# Antibody mutations against a ribosome hibernation promoting factor

The target is ribosome hibernation promoting factor from Planctomycetota.

Target sequence: MQLTVKSRHVEVPEEIRKYAETKASKLPRFLDRISAIEFVLDQESDLWTAELIVKVDRASDFVAKETGPDRYALIDSIVEKVERQLIRHKEKVKDHHPRQNH

Starting antibody Fv, with heavy (HC) and light (LC) chains each numbered sequentially: VH: QVQLQQSGPELVKPGASVKISCKASGYTFTDYEMNWVKQRPGQGLEWIGRIIPLFGTANYSEKFKGKATLTADKSSSTAYMHLSSLTSVDSAVYFCARKPFKIKPEDDSDYWGQGTSVTVSS VL: DILLTQSPAILSVSPGERVSLSCRASQSVILALHWYQQRTNGSPRPLIKYASQLDSGIPSRFSGSGSGTDFTLNINSVESEDIADYFCQQDFSRTLTFGAGTKLELK

Co-folded model of the target and the binder:
């Protein structure tokens, strides 16, 4: 499993990278087949855009994206959004037929 | 005012089973995971496993698979650990310990129960 | 499993001394390293979370530092109430592990 933090336009400060990695470190405990976790953090004017992409073997990616002025709050928010998606996915796998009313 | 209240001491014979309870109060039970930890006298801490009450799912240390079963009752805010086929090596103090499950919990502090002593006597 | 090695195993100090307790991980846990205090016959008490964040209600004489594989718990000026065992714990992996502990005692 690979965990990266990158930016298309700026250097990512070490403190921000460690924060993002630490917050994302809990995501694999919900799903064994995660192959990569990618943060993309960019700045335009006074606002930051953060994107979190969780790649899973033989499944669709889990993605969250958000814009705001505070990098730490953005990282918290997008990790939480992906966390909810992974939890929901785990429920579907546990329930082999998720469309049934049981 | 967060509190984890564990059930009382158990004195049992080899081959028996016990069920230890951990009643939580003072916080939103489903926002946290519940971990279970074993401590034999004069020894360190061993992680047994965790349960995520929101979904009722558990993860176990390999050593404790088949020995421990973790459950939770959301309506009573209580976590349970069932230990089966007890032998002398299972004599220990067992703790429940809350850890944050959600990224942004109301309180990100861990809390530990008071411990439950299990004594397996021959 | 990620092995946590604590040193020293026992540390004897005088009141008012500064102490440093070491925890080393067998592989990087980034910042997912936490410190606990356990007094005789007591439950573990959280001290430091995520390497350096002081837990609520913990005296400011406690501090933590480190990342990756090397971590330190500091007590700026030891008090008699600080006599206890100190454990590090990682939750980076799905399997939580604890160090064997450092026993802090007064001379």
């Amino acid at each position: 499993m690979q965990l990266t933090v990158k930016s298309r336009h700026v250097e990512v400060p070490e403190e921000i990278r460690k924060y993002a990695e630490t917050k994302a470190s809990k995501l694999p405990r919900f799903l064994d087949r995660i192959s990569a976790i990618e943060f993309v953090l960019d700045q335009e004017s006074d606002l930051w855009t953060a994107e979190l992409i969780v790649k899973v073997d033989r499944a669709s990616d889990f993605v969250a994206k958000e814009t705001g002025p505070d990098r730490y709050a953005l990282i918290d928010s997008i990790v939480e959004k992906v966390e909810r998606q992974l939890i929901r996915h785990k429920e579907k796998v546990k329930d082999h037929h998720p469309r049934q009313n049981h | 005012q967060v509190q984890l209240q564990q059930s009382g001491p158990e004195l049992v014979k080899p081959g028996a089973s016990v069920k230890i309870s951990c009643k939580a109060s003072g916080y939103t039970f489903t926002d946290y995971e519940m971990n279970w930890v074993k401590q034999r006298p004069g020894q360190g801490l061993e992680w047994i496993g965790r349960i995520i009450p929101l979904f009722g799912t558990a993860n176990y240390s390999e050593k404790f698979k088949g020995k421990a079963t973790l459950t939770a009752d959301k309506s009573s805010s209580t976590a349970y650990m069932h230990l089966s086929s007890l032998t002398s090596v299972d004599s220990a103090v067992y703790f429940c310990a809350r850890k944050p499950f959600k990224i942004k919990p109301e309180d990100d502090s861990d809390y530990w129960g008071q411990g439950t002593s299990v004594t397996v006597s021959s | 499993d990620i092995l946590l090695t604590q040193s020293p195993a026992i540390l004897s100090v005088s009141p008012g001394e500064r102490v440093s307790l070491s925890c080393r991980a067998s592989q990087s846990v980034i910042l997912a390293l936490h410190w606990y205090q356990q007094r005789t016959n007591g439950s573990p008490r959280p001290l430091i979370k995520y390497a350096s964040q002081l837990d609520s209600g913990i005296p400011s004489r406690f501090s933590g530092s480190g990342s990756g594989t090397d971590f330190t718990l500091n007590i700026n000026s030891v008090e008699s109430e600080d006599i206890a065992d100190y454990f590090c714990q990682q939750d980076f992996s799905r399997t939580l592990t604890f160090g064997a502990g450092t026993k802090l005692e007064l001379k």

All structures and outcomes here come from computed predictions of the interface, and none from measurement.

## Nonpolar contacts on both chains

What happens when the starting design, our initial baseline, receives HC F101Q and LC I30Y? Predicted binding is weaker. In the baseline, HC F101 in CDR-H3 rests against target F30, and LC I30 in CDR-L1 against target E21. Glutamine gives up an aromatic ring and tyrosine adds bulk, but the mutant cannot be placed reliably, and either change could be responsible.

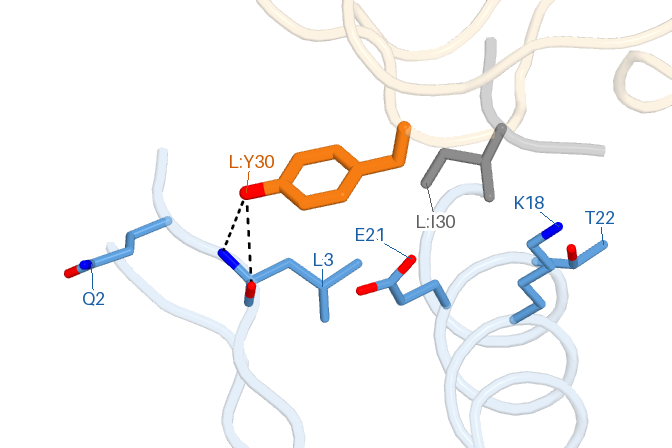
LC I30Y near target K18, E21 and T22, with the old side chain gray, the new one orange and target residues blue. These views use one predicted model apiece and draw its polar contacts as dashes; the description keeps to bonds found in a majority of the models.

How does HC F55A fare on its own? It is computed to be unfavorable. The CDR-H2 phenylalanine lies against target I87 and E91, whereas the alanine design has no dependable binding geometry. A methyl group probably covers too little of this helical surface.

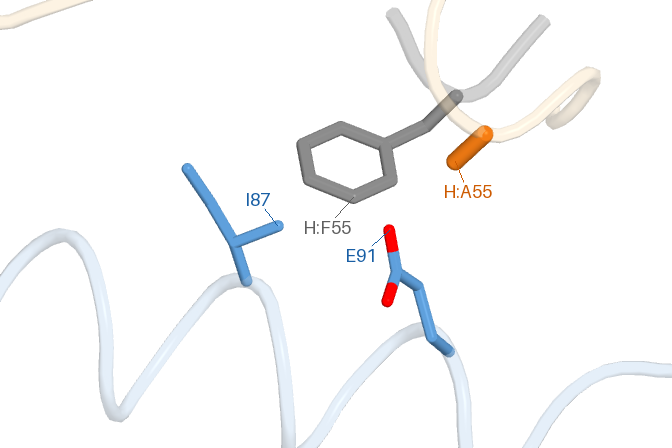
HC F55A beside target I87 and E91.

What about HC P100G together with LC L31I? The design is less likely to bind, by the model. HC P100 only grazes target K26, while LC L31 sits against target K18 and T22. Glycine may loosen CDR-H3, and isoleucine's branching near the backbone may fit CDR-L1 poorly. With the mutant's placement uncertain, neither idea can be checked, and the baseline stands.

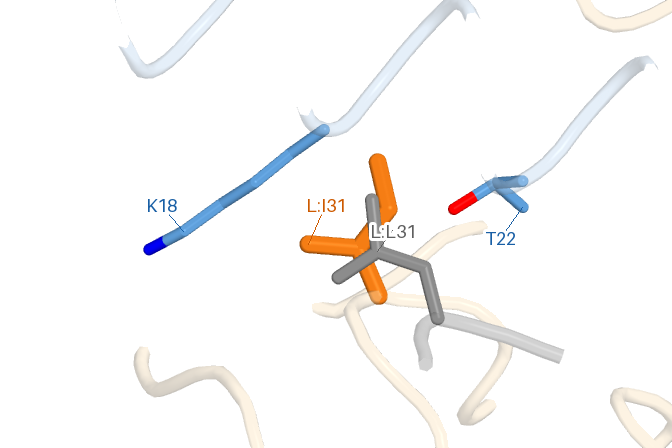
LC L31I beside target K18 and T22.

## The heavy chain at positions 57 and 103

How do HC T57S and HC I103R compare with the baseline? The pair is inferior by the score. HC T57 in CDR-H2 has only a glancing contact with target K90. HC I103 in CDR-H3 is more involved, nestling against target V79 and E83 and hydrogen bonding to E83 through its backbone. The model finds no trustworthy arrangement for the double mutant.

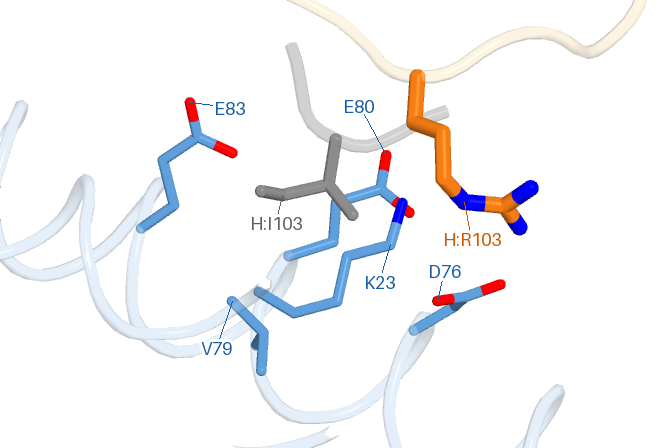
HC I103R, laid onto the earlier design's pose, among target K23, V79, E80 and E83.

What does HC T57S do alone? Predicted binding is about the same, and the mutation is not kept. Serine makes no consistent target contact, while elsewhere LC D91 comes to touch target R29. Since losing threonine's methyl matters so little, HC I103R is the likelier cause of the previous result.

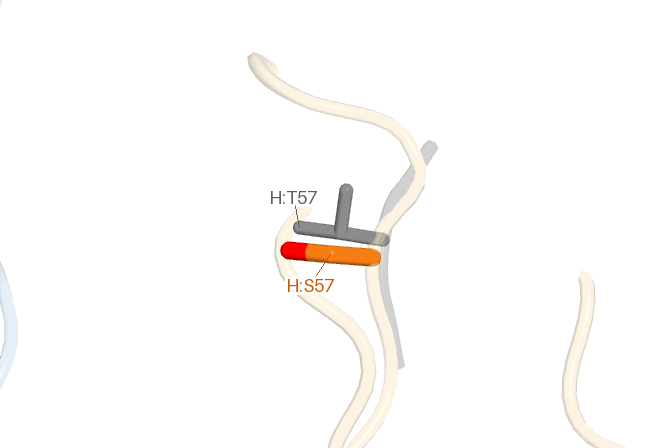
HC T57S, with the old binder laid onto the new pose and no target residue close enough to draw.

And HC I103K? This mutation is computed to be unfavorable. Isoleucine's contacts with target V79 and E83 give way to an unresolved binding mode. Lysine might seem a natural partner for target E80 and E83, but target K23 and K26 are also nearby. Both the lysine and arginine results suggest that a long, positive side chain fits badly here.

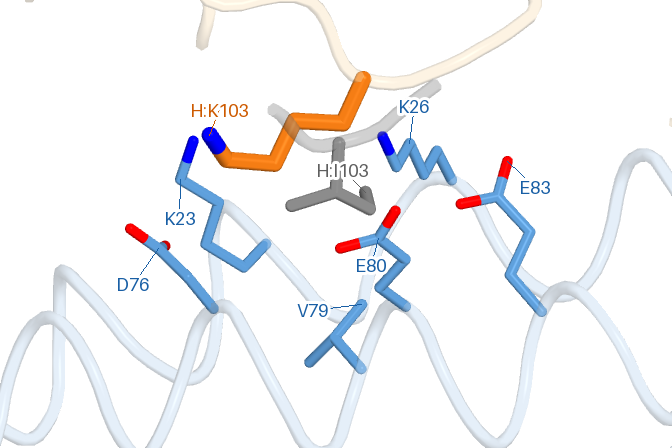
HC I103K among target K23, K26, V79, E80 and E83.

## The light-chain loops

What follows from LC R94K and LC L96E, both in CDR-L3? Predicted binding is stronger, and this design becomes the baseline. LC K94 preserves arginine's contact with target P28 and its salt bridge to D32, though it no longer lies against R29. LC E96 forms a salt bridge with target R29, where leucine had no lasting contact. Elsewhere, HC K102 settles against target E83 and LC S67 against target K18. The new charge pair is a plausible reason, but the two mutations cannot be credited separately.

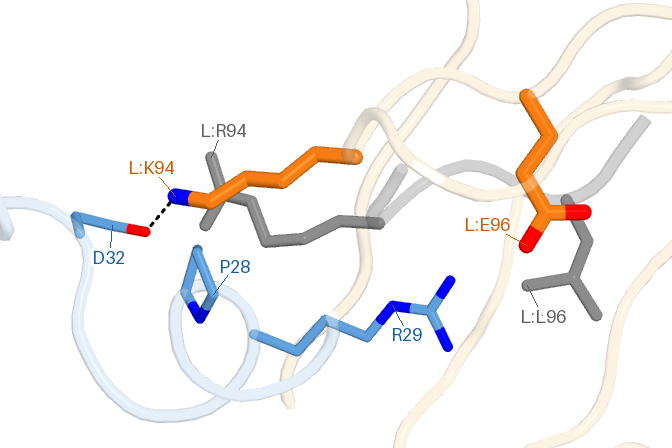
LC R94K and LC L96E near target P28, R29 and D32.

How does this baseline respond to LC I30L with LC L31Y? The resulting design is inferior by the score. LC I30 touches target K18 and E21, but leucine holds neither. Tyrosine at LC 31 retains target K18 and gives up T22, and framework residue LC S67 no longer rests against K18. The reshaped CDR-L1 seems to follow the helix less closely, so both mutations are dropped.

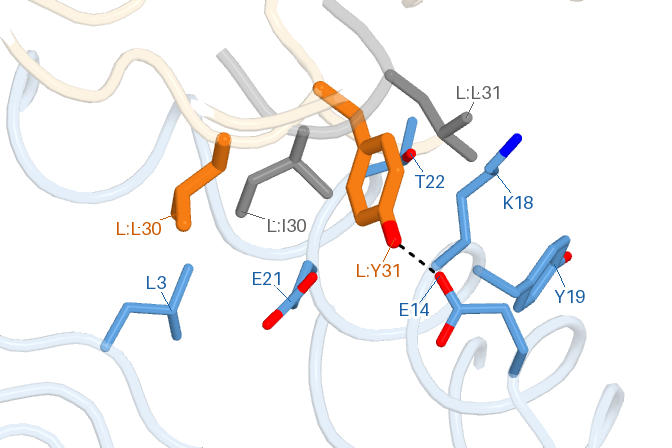
LC L31Y and LC I30L near target K18, E21 and T22.

What is the effect of LC S93L? The design is more likely to bind, by the model, and takes over as the baseline. Serine in this CDR-L3 position merely brushes target R29. Leucine lies against target M1 and S25, while its backbone hydrogen bonds with the backbone of S25 and with R29. The added nonpolar surface and backbone bonding apparently outweigh the loss of the salt bridge between LC E96 and target R29.

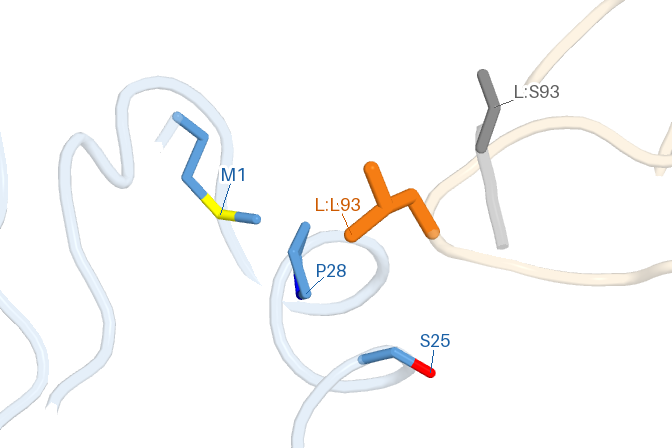
LC S93L beside target M1, S25 and P28.

## Along the target's helices and the D32 loop

How does HC I103S fare? It is computed to be favorable and is carried forward. Isoleucine's packing against target V79 and E83 disappears, but the backbone hydrogen bond to E83 survives. Serine adds a side-chain hydrogen bond to target E83 and a backbone one to K23, and LC D91 gains a salt bridge with target K26. A small hydroxyl group seems able to engage this charged patch without the length or positive charge of lysine and arginine.

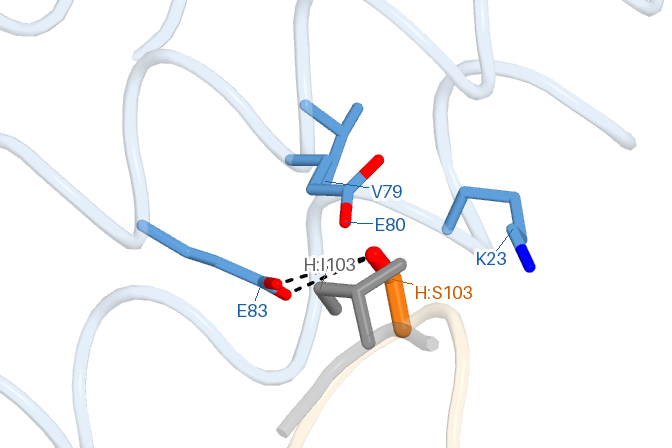
HC I103S among target K23, V79, E80 and E83.

What comes of combining HC F55V with LC I30L? Predicted binding is weaker, leaving the baseline unchanged. HC F55 now spans target F30, I87 and K90. Valine keeps I87 and K90 and makes a backbone hydrogen bond to target K94, but does not reach F30. Leucine at LC 30 keeps target E21 and loses K18. Meanwhile, LC Y50 gains a hydrogen bond to target K26, and LC D91 switches its salt bridge from K26 to R29. Both mutated sites lose packing, so either may account for the decline.

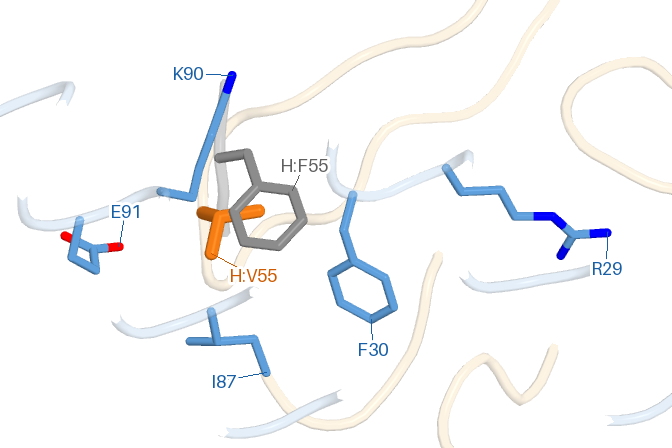
HC F55V near target F30, I87 and K90.

Does LC K94N change the prediction? The design is roughly level by the score, and lysine stays. Asparagine maintains the contact with target P28 but lacks the salt bridge to D32. That bridge may add little, as is common for charge pairs exposed to water.

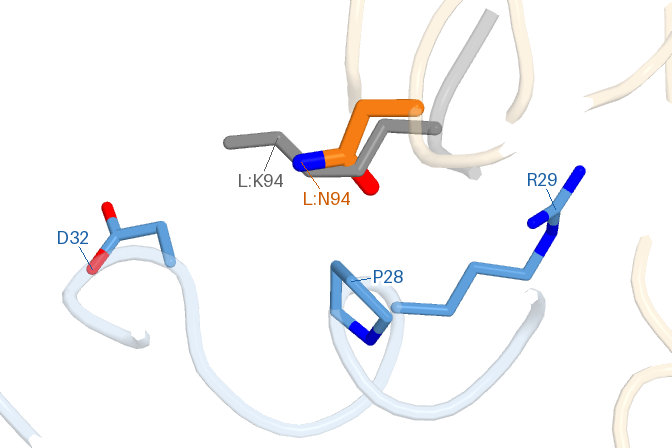
LC K94N near target P28, R29 and D32.

What does the added hydroxyl of HC F55Y do? The design is far less likely to bind, by the model. Of phenylalanine's partners, target F30, I87 and K90, tyrosine retains only I87, and the antibody shifts on the target. HC I52 leaves target R29, and HC L54 leaves target I87. New contacts form, including HC F101 with target I87 and LC I30 with target L3, but evidently do not compensate. The hydroxyl may be hard to accommodate where the plain ring sits, and the baseline keeps phenylalanine.

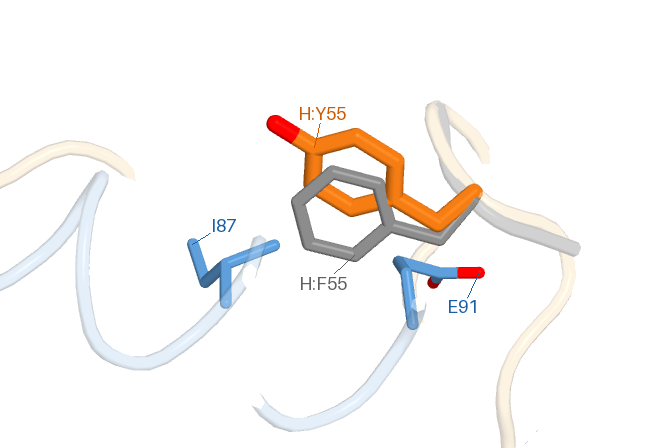
HC F55Y near target I87 and E91, with the old binder laid onto the new pose.

How do HC K104S and LC I30V perform together? This design is superior by the score and replaces the baseline. HC K104 in CDR-H3 only skims target D76 and E80, whereas serine sits against E80 and hydrogen bonds to both E80 and K23. LC V30 preserves isoleucine's contacts with target K18 and E21. HC S103 also settles against target K23, while LC D91 loses its salt bridge to target K26. The new hydrogen bonds offer a reasonable explanation, although neither mutation is tested alone.

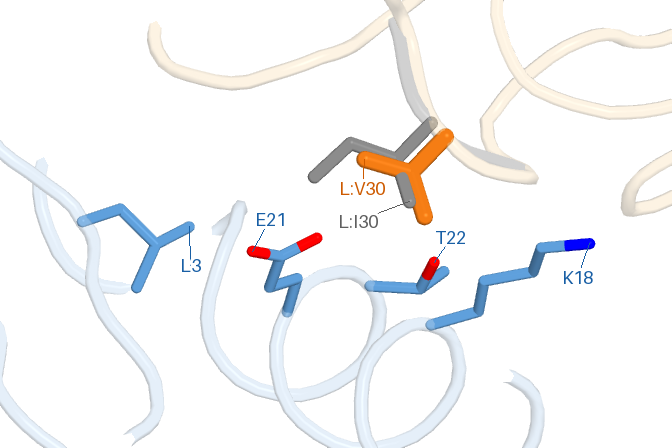
LC I30V near target L3, K18, E21 and T22.

What happens with HC F55Q and LC K94E? Predicted binding is much weaker, and the antibody changes position. Phenylalanine's packing on target F30, I87 and K90 and its backbone hydrogen bond to target K94 give way to faint glutamine contacts with I87, E91 and K94. LC E94 trades lysine's contacts with target P28 and D32 for packing on R29 and a salt bridge to K90, and lies near the like charge of D32. Some contacts appear elsewhere, but HC I52, L54 and P100 lose theirs with target R29, I87 and K26, respectively. Lost nonpolar packing and charge repulsion could both contribute.

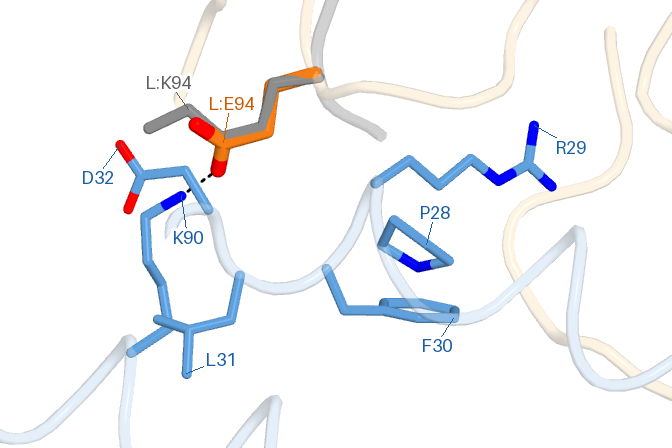
LC K94E near target P28, R29, D32 and K90, with the old binder laid onto the new pose.

## What this target wants from a binder

The best design carries HC I103S and K104S with LC I30V, S93L, R94K and L96E. It is far superior to the starting design by the score, and its interface is predicted with confidence.

Final sequence: VH: QVQLQQSGPELVKPGASVKISCKASGYTFTDYEMNWVKQRPGQGLEWIGRIIPLFGTANYSEKFKGKATLTADKSSSTAYMHLSSLTSVDSAVYFCARKPFKSSPEDDSDYWGQGTSVTVSS VL: DILLTQSPAILSVSPGERVSLSCRASQSVVLALHWYQQRTNGSPRPLIKYASQLDSGIPSRFSGSGSGTDFTLNINSVESEDIADYFCQQDFLKTETFGAGTKLELK

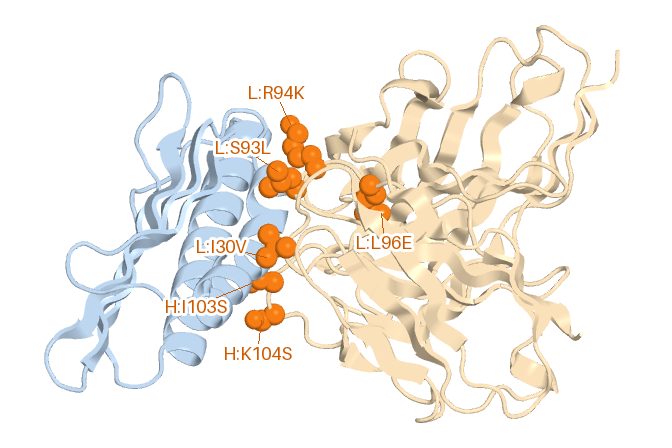
The whole final complex, with the target pale blue, the binder pale orange and side chains that differ from the start as orange spheres.

The predictions favor phenylalanine at HC 55, covering target F30, I87 and K90, with HC F101 and L54 supplying neighboring nonpolar contacts. At the charged patch of target K23, E80 and E83, they favor small hydrogen-bonding side chains, with serine at HC 103 and, less certainly, HC 104.

On the light chain, they favor leucine at LC 93 against target M1, S25 and P28. Valine or isoleucine at LC 30 and leucine at LC 31 suit the helix bearing target K18, E21 and T22, though the evidence comes from paired mutations. LC 94 accepts lysine or asparagine beside target P28. Target R29 ends in a salt bridge with HC E33, so the value of LC E96 remains uncertain.

The predictions argue against alanine or tyrosine at HC 55 and long, positive side chains at HC 103. Paired mutations also suggest caution with valine or glutamine at HC 55, leucine or tyrosine in place of LC I30, and a negative charge at LC 94 near target D32.